# Changing a helical minibinder against a clostridial HMA domain

The surface that this binder covered on its target, an HMA domain-containing protein from Clostridia, spanned a helix and the neighbouring strands. The helix presented a leucine followed by a polar cluster of asparagine, arginine and glutamate. The strands offered exposed backbone for hydrogen bonding, several nonpolar side chains and a lysine.

Target sequence: MKSVIKIANMKSLADVNSIREAISMNEGVIACQINKEKQEVNVVYDKYFLNEDKLVQCLEDLGYTVL

The 94-residue binder met this surface with its second and fourth helices.

Starting binder sequence: LEEDLEEIAELMRGVGSEEEIREILGSLKRQIERAMEVAARYGIDVEEFIRREMEKLKKEAAKGVSIDELLLLQSKFMDALSALIEKKVEEILS

Predicted complex (target, then binder):
Amino acid sequence: MKSVIKIANMKSLADVNSIREAISMNEGVIACQINKEKQEVNVVYDKYFLNEDKLVQCLEDLGYTVL
Amino acid sequence: LEEDLEEIAELMRGVGSEEEIREILGSLKRQIERAMEVAARYGIDVEEFIRREMEKLKKEAAKGVSIDELLLLQSKFMDALSALIEKKVEEILS
Repeated sequence: MKSVIKIANMKSLADVNSIREAISMNEGVIACQINKEKQEVNVVYDKYFLNEDKLVQCLEDLGYTVL
Repeated sequence: LEEDLEEIAELMRGVGSEEEIREILGSLKRQIERAMEVAARYGIDVEEFIRREMEKLKKEAAKGVSIDELLLLQSKFMDALSALIEKKVEEILS
């Protein structure tokens, strides 16, 4: 399963690192690639373990605004 | 992996906040370890890839990098590792 998550306030490389680590901590995440310039997080995950809503909640809990 | 990260920390001594450098490298360590767990689950061998990318990171750090440059190098490292794992997993699951 692949999701593209757009984040309004991912502005710095530190934001990129924080987001990548937080996403990777979720069981079922297979791969995560981030395009800082487009503010897009590309996540490949096992749909049996989680869904896009879980990943969005994870990011919002960290203070990021998901579009 | 831990020895490589300590080497990078030594190379960056004096560049900026030691605490910030340690946090960045600690985050990288945790992300690499997680990727290795995923790779092992799918029977994907990533050890040589990680070794090669870690050598590149150490070489760049040896040239003298800022905190922002370290973050960029780490991001490129993890994007490349993720792309490899994604490609291999897709081949397995196709």

All structures and binding outcomes were computed from modelled interfaces, not measured. Each variant changed binder residues in the best design so far and was compared with that design.

## Gln31 to His

Gln31, in the second helix, hydrogen-bonded to target Asn17 and lay against target Arg20 and Glu21. With histidine, the predicted association seemed to deteriorate, and the change was dropped. His31 kept only the Arg20 contact, and binder Leu71 lost touch with target Ala14. The rigid ring probably could not reproduce the reach of the flexible amide.

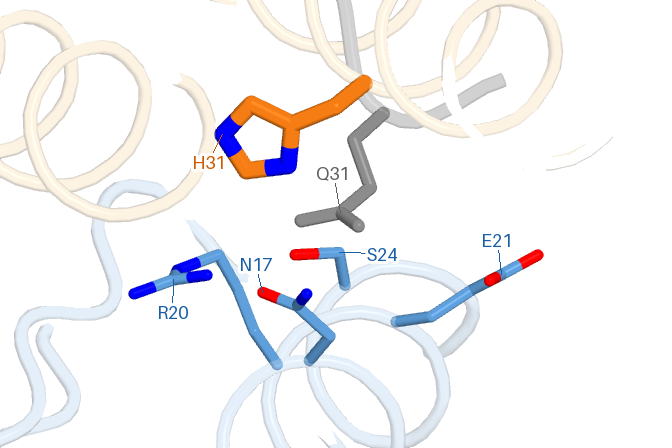
Gln31 to His near target Asn17, Arg20, Glu21 and Ser24, with the old side chain gray, the new one orange and target residues blue. In every panel, a dashed line is a polar contact in that particular model; a bond that most other predictions lack is treated as absent in the text.

## Lys87 to Glu

Lys87, in the fourth helix, made no lasting contact with the target. The glutamate variant was expected to bind about as well as the starting design and was not kept. Glu87 also stayed clear of the target, which may explain why reversing the charge mattered little.

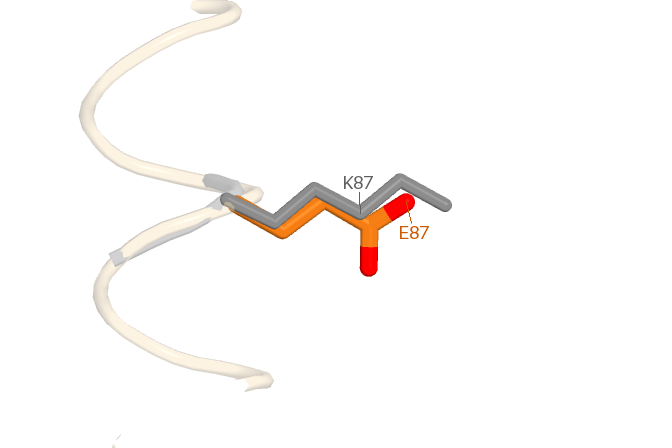
Lys87 to Glu, with no target residue close enough to draw.

## Leu28 to Phe and Leu72 to Asp

Leu28, in the second helix, had no regular target partner, while Leu72, in the fourth, rested on target Leu13. Predicted binding improved, and both changes were carried forward. Phe28 remained outside the interface, and Asp72 only grazed Leu13. These contacts did not explain the gain, and neither change could be credited alone.

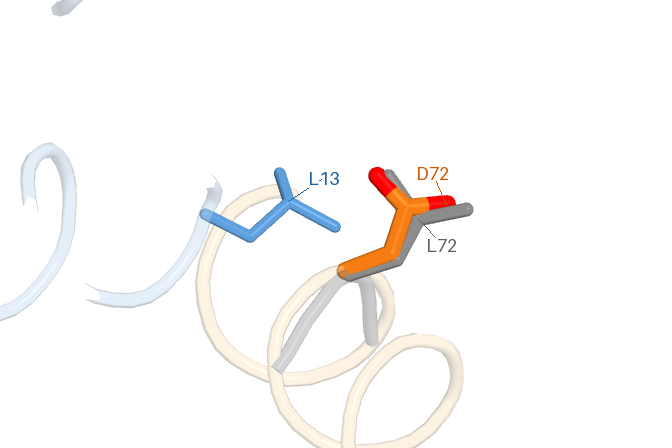
Leu72 to Asp beside target Leu13.

## Arg30 to Lys

Arg30, in the second helix, formed a salt bridge with target Glu21. With lysine, the modelled association seemed to hold, and arginine was retained. Lys30 preserved the bridge, and binder Arg34 gained a hydrogen bond to the backbone of target Met25. Either positive side chain apparently served.

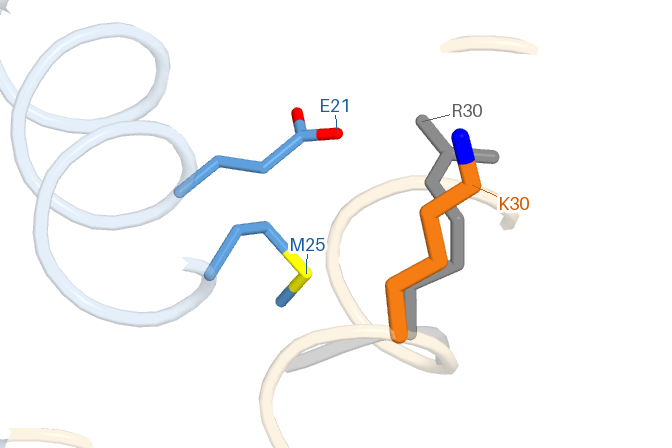
Arg30 to Lys near target Glu21 and Met25.

## Ser27 to Thr, Arg41 to Met and Asp79 to Leu

In the second helix, Ser27 hydrogen-bonded to target Asn17 and Glu21, and Arg41 brushed target Glu27. Asp79, in the fourth, formed a salt bridge with target Arg20, touched target Gln33 and hydrogen-bonded to the backbone of target Ile34. The variant was predicted to bind far less tightly and was discarded.

Thr27 kept Glu21 but lost Asn17, Met41 had no partner, and Leu79 kept only Gln33. Binder Gln31 gained hydrogen bonds, evidently too little to compensate. A leucine side chain cannot make the polar links of aspartate, a plausible cost, although the three changes were not separated.

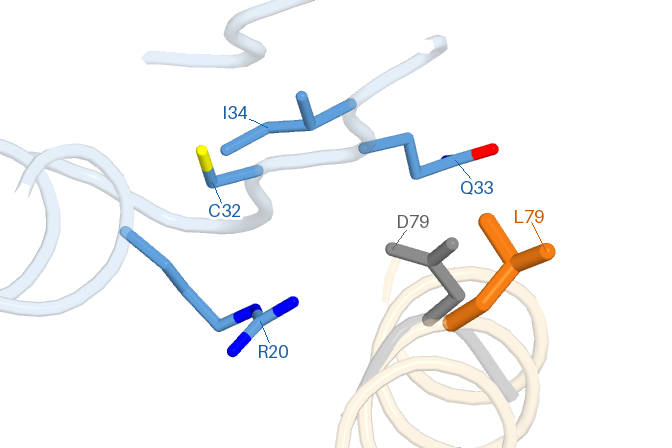
Asp79 to Leu among target Arg20, Cys32, Gln33 and Ile34.

## Asp79 to Asn

Asp79 linked Arg20 on the target's helix with Gln33 and Ile34 on its strand. After the change to asparagine, computed binding improved, and this became the best design so far. Asn79 kept both strand contacts and replaced the salt bridge with a hydrogen bond to Arg20. The position therefore seemed not to need a charge, perhaps because a neutral amide is less costly to remove from water.

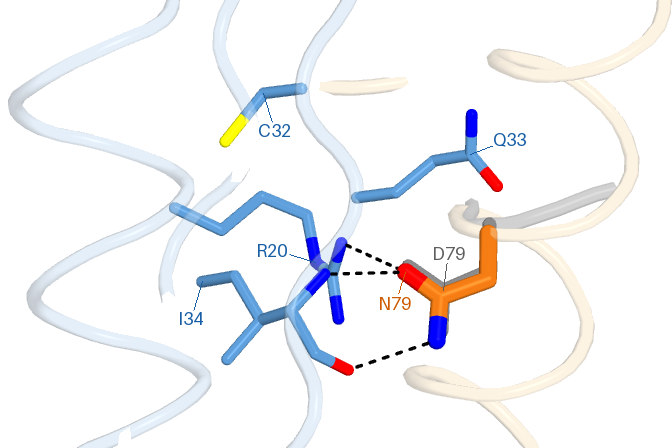
Asp79 to Asn among target Arg20, Cys32, Gln33 and Ile34.

## Val15 to Arg, Arg41 to Lys and Arg51 to Glu

Val15 in a loop, Arg41 in the second helix and Arg51 in the third had no persistent target contacts in this design. With all three changed, the predicted association seemed to hold, and the variant was set aside. The only new contact was a faint one between Lys41 and target Phe49, consistent with so little effect.

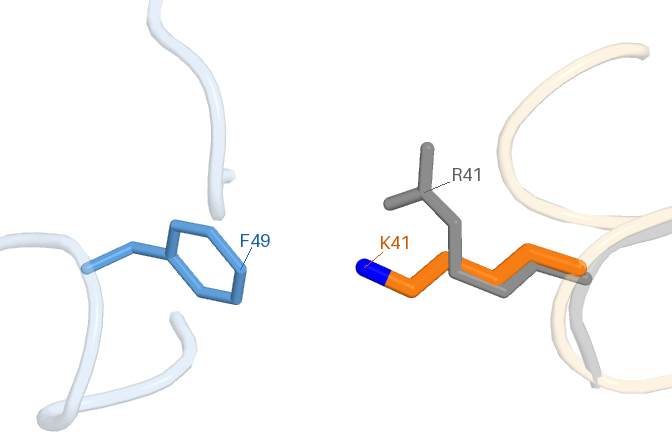
Arg41 to Lys beside target Phe49.

## Lys59 to Glu

Lys59, in the third helix, lay outside the interface. The glutamate variant was expected to bind about as well as the best design so far and was not adopted. Glu59 likewise found no partner on the target.

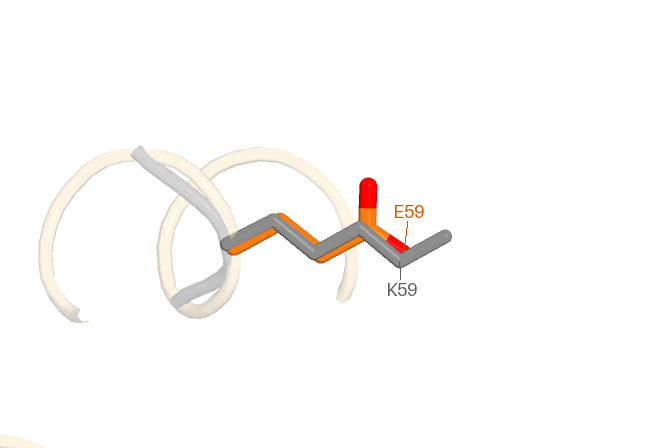
Lys59 to Glu, with no target residue near enough to show.

## Leu71 to Ile

Leu71, in the fourth helix, nestled against target Leu13, Ala14 and Asn17. Predicted binding deteriorated with isoleucine, so leucine stayed. Ile71 reached only Leu13. Isoleucine is the same size but branches closer to the backbone, so shape probably mattered more here than nonpolar bulk alone.

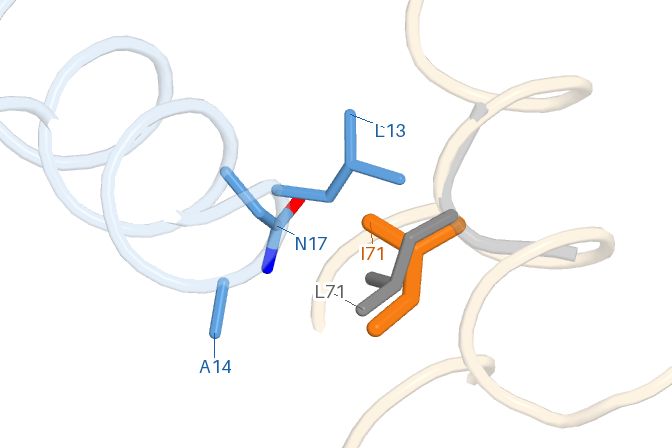
Leu71 to Ile near target Leu13, Ala14 and Asn17.

## Val15 to Arg, Arg51 to Glu and Ser82 to Asp

Val15 and Arg51 did not engage the target. Ser82, in the fourth helix, lay against target Ala31 and Cys32 and hydrogen-bonded to the latter's backbone. The modelled association seemed to improve, and all three changes were kept.

Asp82 retained Ala31 and the backbone bond, while Arg15 and Glu51 remained unpartnered. Those two changes had made little difference alongside Lys41, which pointed to Asp82 without strictly isolating it. A carboxylate may accept a stronger hydrogen bond from the backbone than a hydroxyl does.

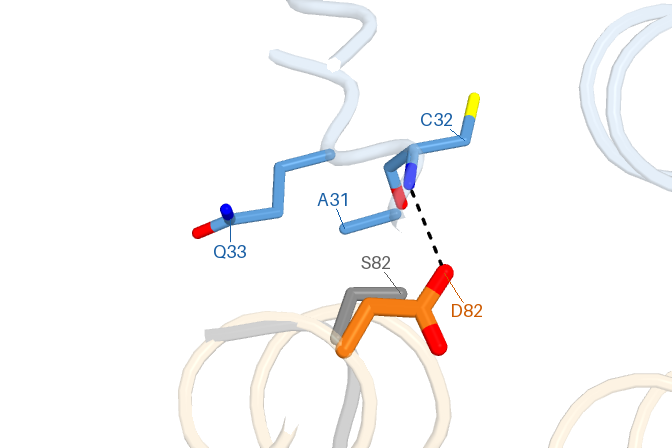
Ser82 to Asp beside target Ala31, Cys32 and Gln33.

## Leu1 to Pro, Ala40 to Glu and Asp68 to Glu

Leu1, at the chain's start, and Ala40, in the second helix, had no lasting target contacts. Asp68, in the fourth, just reached target Leu13. The variant was predicted to bind more tightly and became the best design so far. Glu68 settled against Leu13, while Pro1 and Glu40 stayed off the target. The extra methylene at position 68 may have helped, though it was not tested alone.

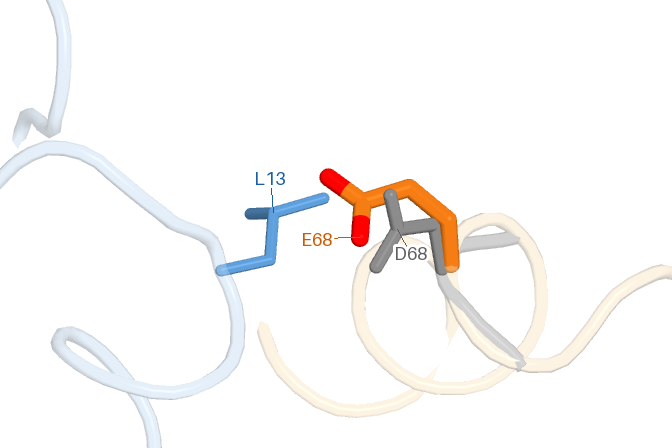
Asp68 to Glu beside target Leu13.

## Tyr42 to Phe

Tyr42, in the second helix, leaned on target Ile30. Computed binding remained comparable with phenylalanine, and tyrosine was retained. Phe42 made the same contact, and binder Arg34 gained one with target Met25. The hydroxyl appeared dispensable.

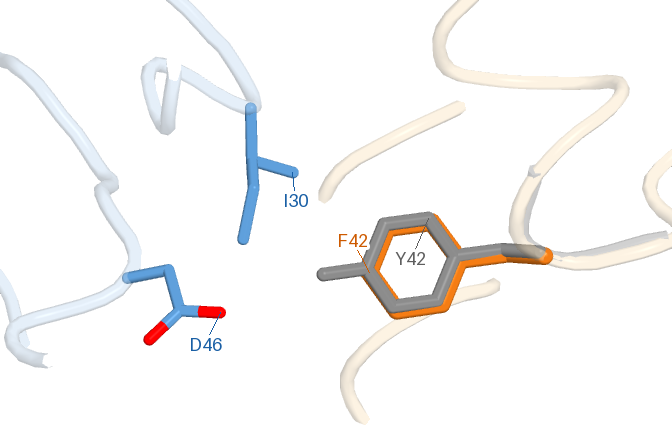
Tyr42 to Phe near target Ile30 and Asp46.

## Asp72 to Glu and Val89 to Pro

Asp72 by now rested on target Leu13, and Val89, late in the fourth helix, on target Ile30. With both changed, the predicted association seemed to deteriorate sharply, and the pair was dropped. Glu72 only skimmed Leu13, and Pro89 lost Ile30. Proline lacks the backbone amide hydrogen that stabilizes a helix and may have distorted this one, but either change could have contributed.

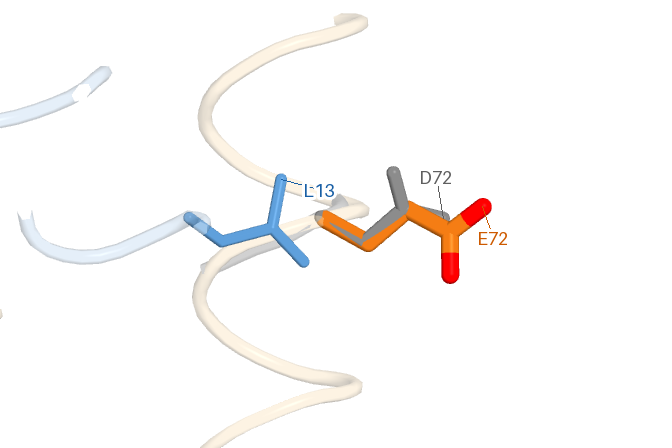
Asp72 to Glu beside target Leu13.

## Arg30 to Tyr, Met78 to Trp and Glu86 to Leu

Arg30 paired with target Glu21. In the fourth helix, Met78 lay along target Arg20, while Glu86 formed a salt bridge with target Lys2, hydrogen-bonded to target Gln33 and touched target Val44. The variant was expected to bind far less tightly and was discarded.

Tyr30 met target Met25 instead, Trp78 stayed on Arg20, and Leu86 kept only Val44. Binder Arg34 and Glu68 also lost contacts, although Asn79 and Asp82 gained some. Removing salt bridges from both helices was a likely cause, with each change's share unknown.

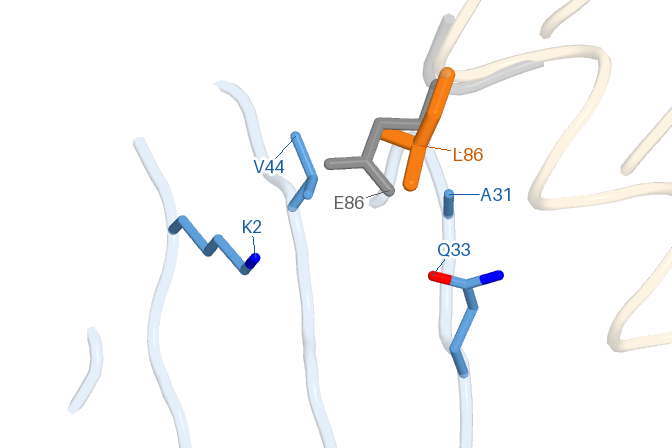
Glu86 to Leu among target Lys2, Ala31, Gln33 and Val44.

## Ser75 to Glu

Ser75, in the fourth helix, hydrogen-bonded to target Arg20 through both side chain and backbone. Modelled binding deteriorated with glutamate, so serine stayed. Glu75 formed a salt bridge with Arg20 and touched target Val16, but the backbone bond disappeared and binder Asn79 lost target Gln33. The longer side chain may have disturbed the close fit around the arginine.

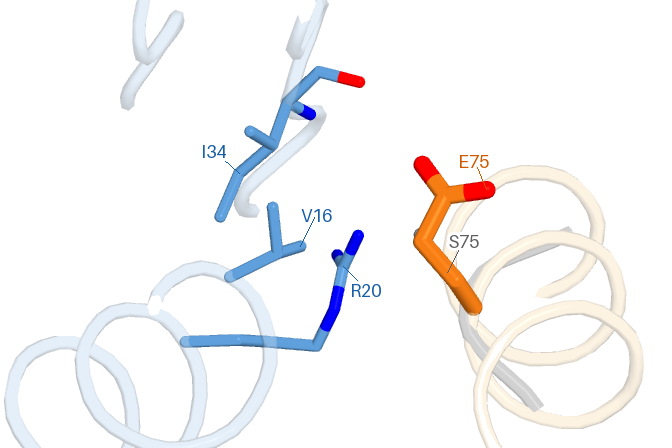
Ser75 to Glu near target Val16, Arg20 and Ile34.

## Arg52 to Lys

Arg52, in the third helix, had no regular partner on the target. With lysine, the computed association seemed to hold, and the change was not kept. Lys52 carried the same charge and also lay outside the interface.

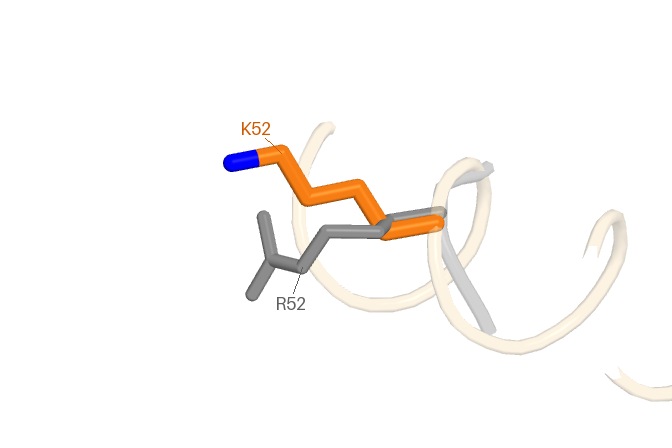
Arg52 to Lys, with no target residue within drawing range.

## Glu86 to Ile

Glu86 engaged Lys2, Gln33 and Val44 on the target's strands. The isoleucine variant was predicted to bind less tightly and was dropped. Ile86 fitted against target Ala31, Gln33 and Val44 but made no polar bonds. Binder Glu90 took up the bridge to Lys2, while binder Val89 lost target Ile30. Extra packing and a substitute bridge apparently did not replace what glutamate had supplied.

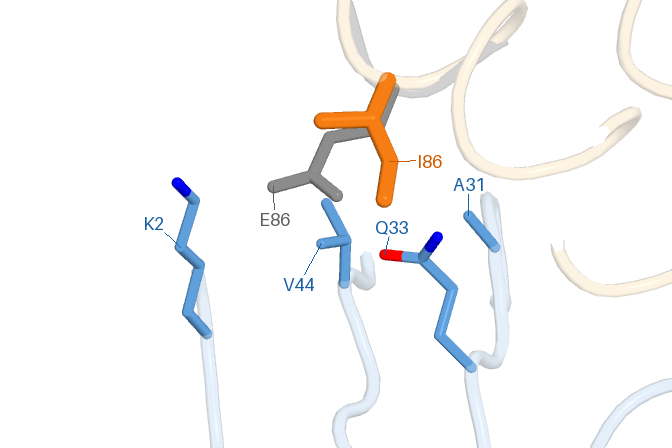
Glu86 to Ile among target Lys2, Ala31, Gln33 and Val44.

## The resulting design

The best design overall carried Leu1 to Pro, Val15 to Arg, Leu28 to Phe, Ala40 to Glu, Arg51 to Glu, Asp68 to Glu, Leu72 to Asp, Asp79 to Asn and Ser82 to Asp. It was predicted to bind far better than the starting design, and its interface was modelled with confidence.

Final binder sequence: PEEDLEEIAELMRGRGSEEEIREILGSFKRQIERAMEVAERYGIDVEEFIEREMEKLKKEAAKGVSIEELLDLQSKFMNALDALIEKKVEEILS

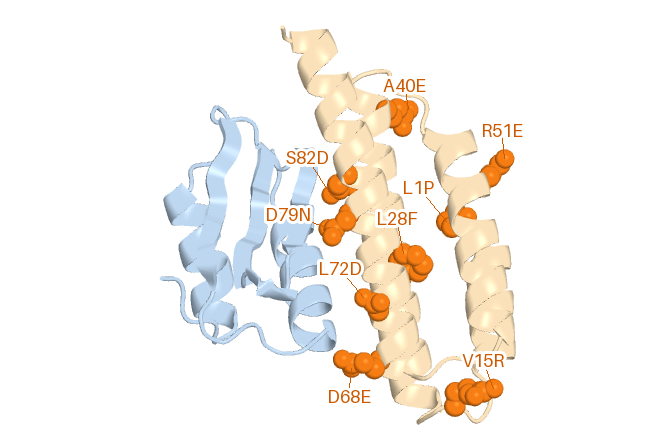
The final complex, with the target pale blue, the binder pale orange and side chains that differ from the start as orange spheres.

## What this target wants from a binder

Along the target's helix, the predictions favored binder glutamine at 31 for target Asn17, arginine or lysine at 30 for target Glu21, and a small serine at 75 for target Arg20. Around target Leu13, they favored leucine at 71, while binder Glu68 and Asp72 were supported only as parts of combined changes.

Along the strands, they favored polar side chains: asparagine at 79 and probably aspartate at 82 for the exposed backbone, and glutamate at 86 for target Lys2 and Gln33. Target Ile30 was covered by binder Val38, Val89 and either tyrosine or phenylalanine at 42.

The predictions argued against histidine at 31, isoleucine at 71, glutamate at 75 and nonpolar replacements at 86. Leucine at 79 and proline at 89 also looked worth avoiding, though each appeared only alongside other changes.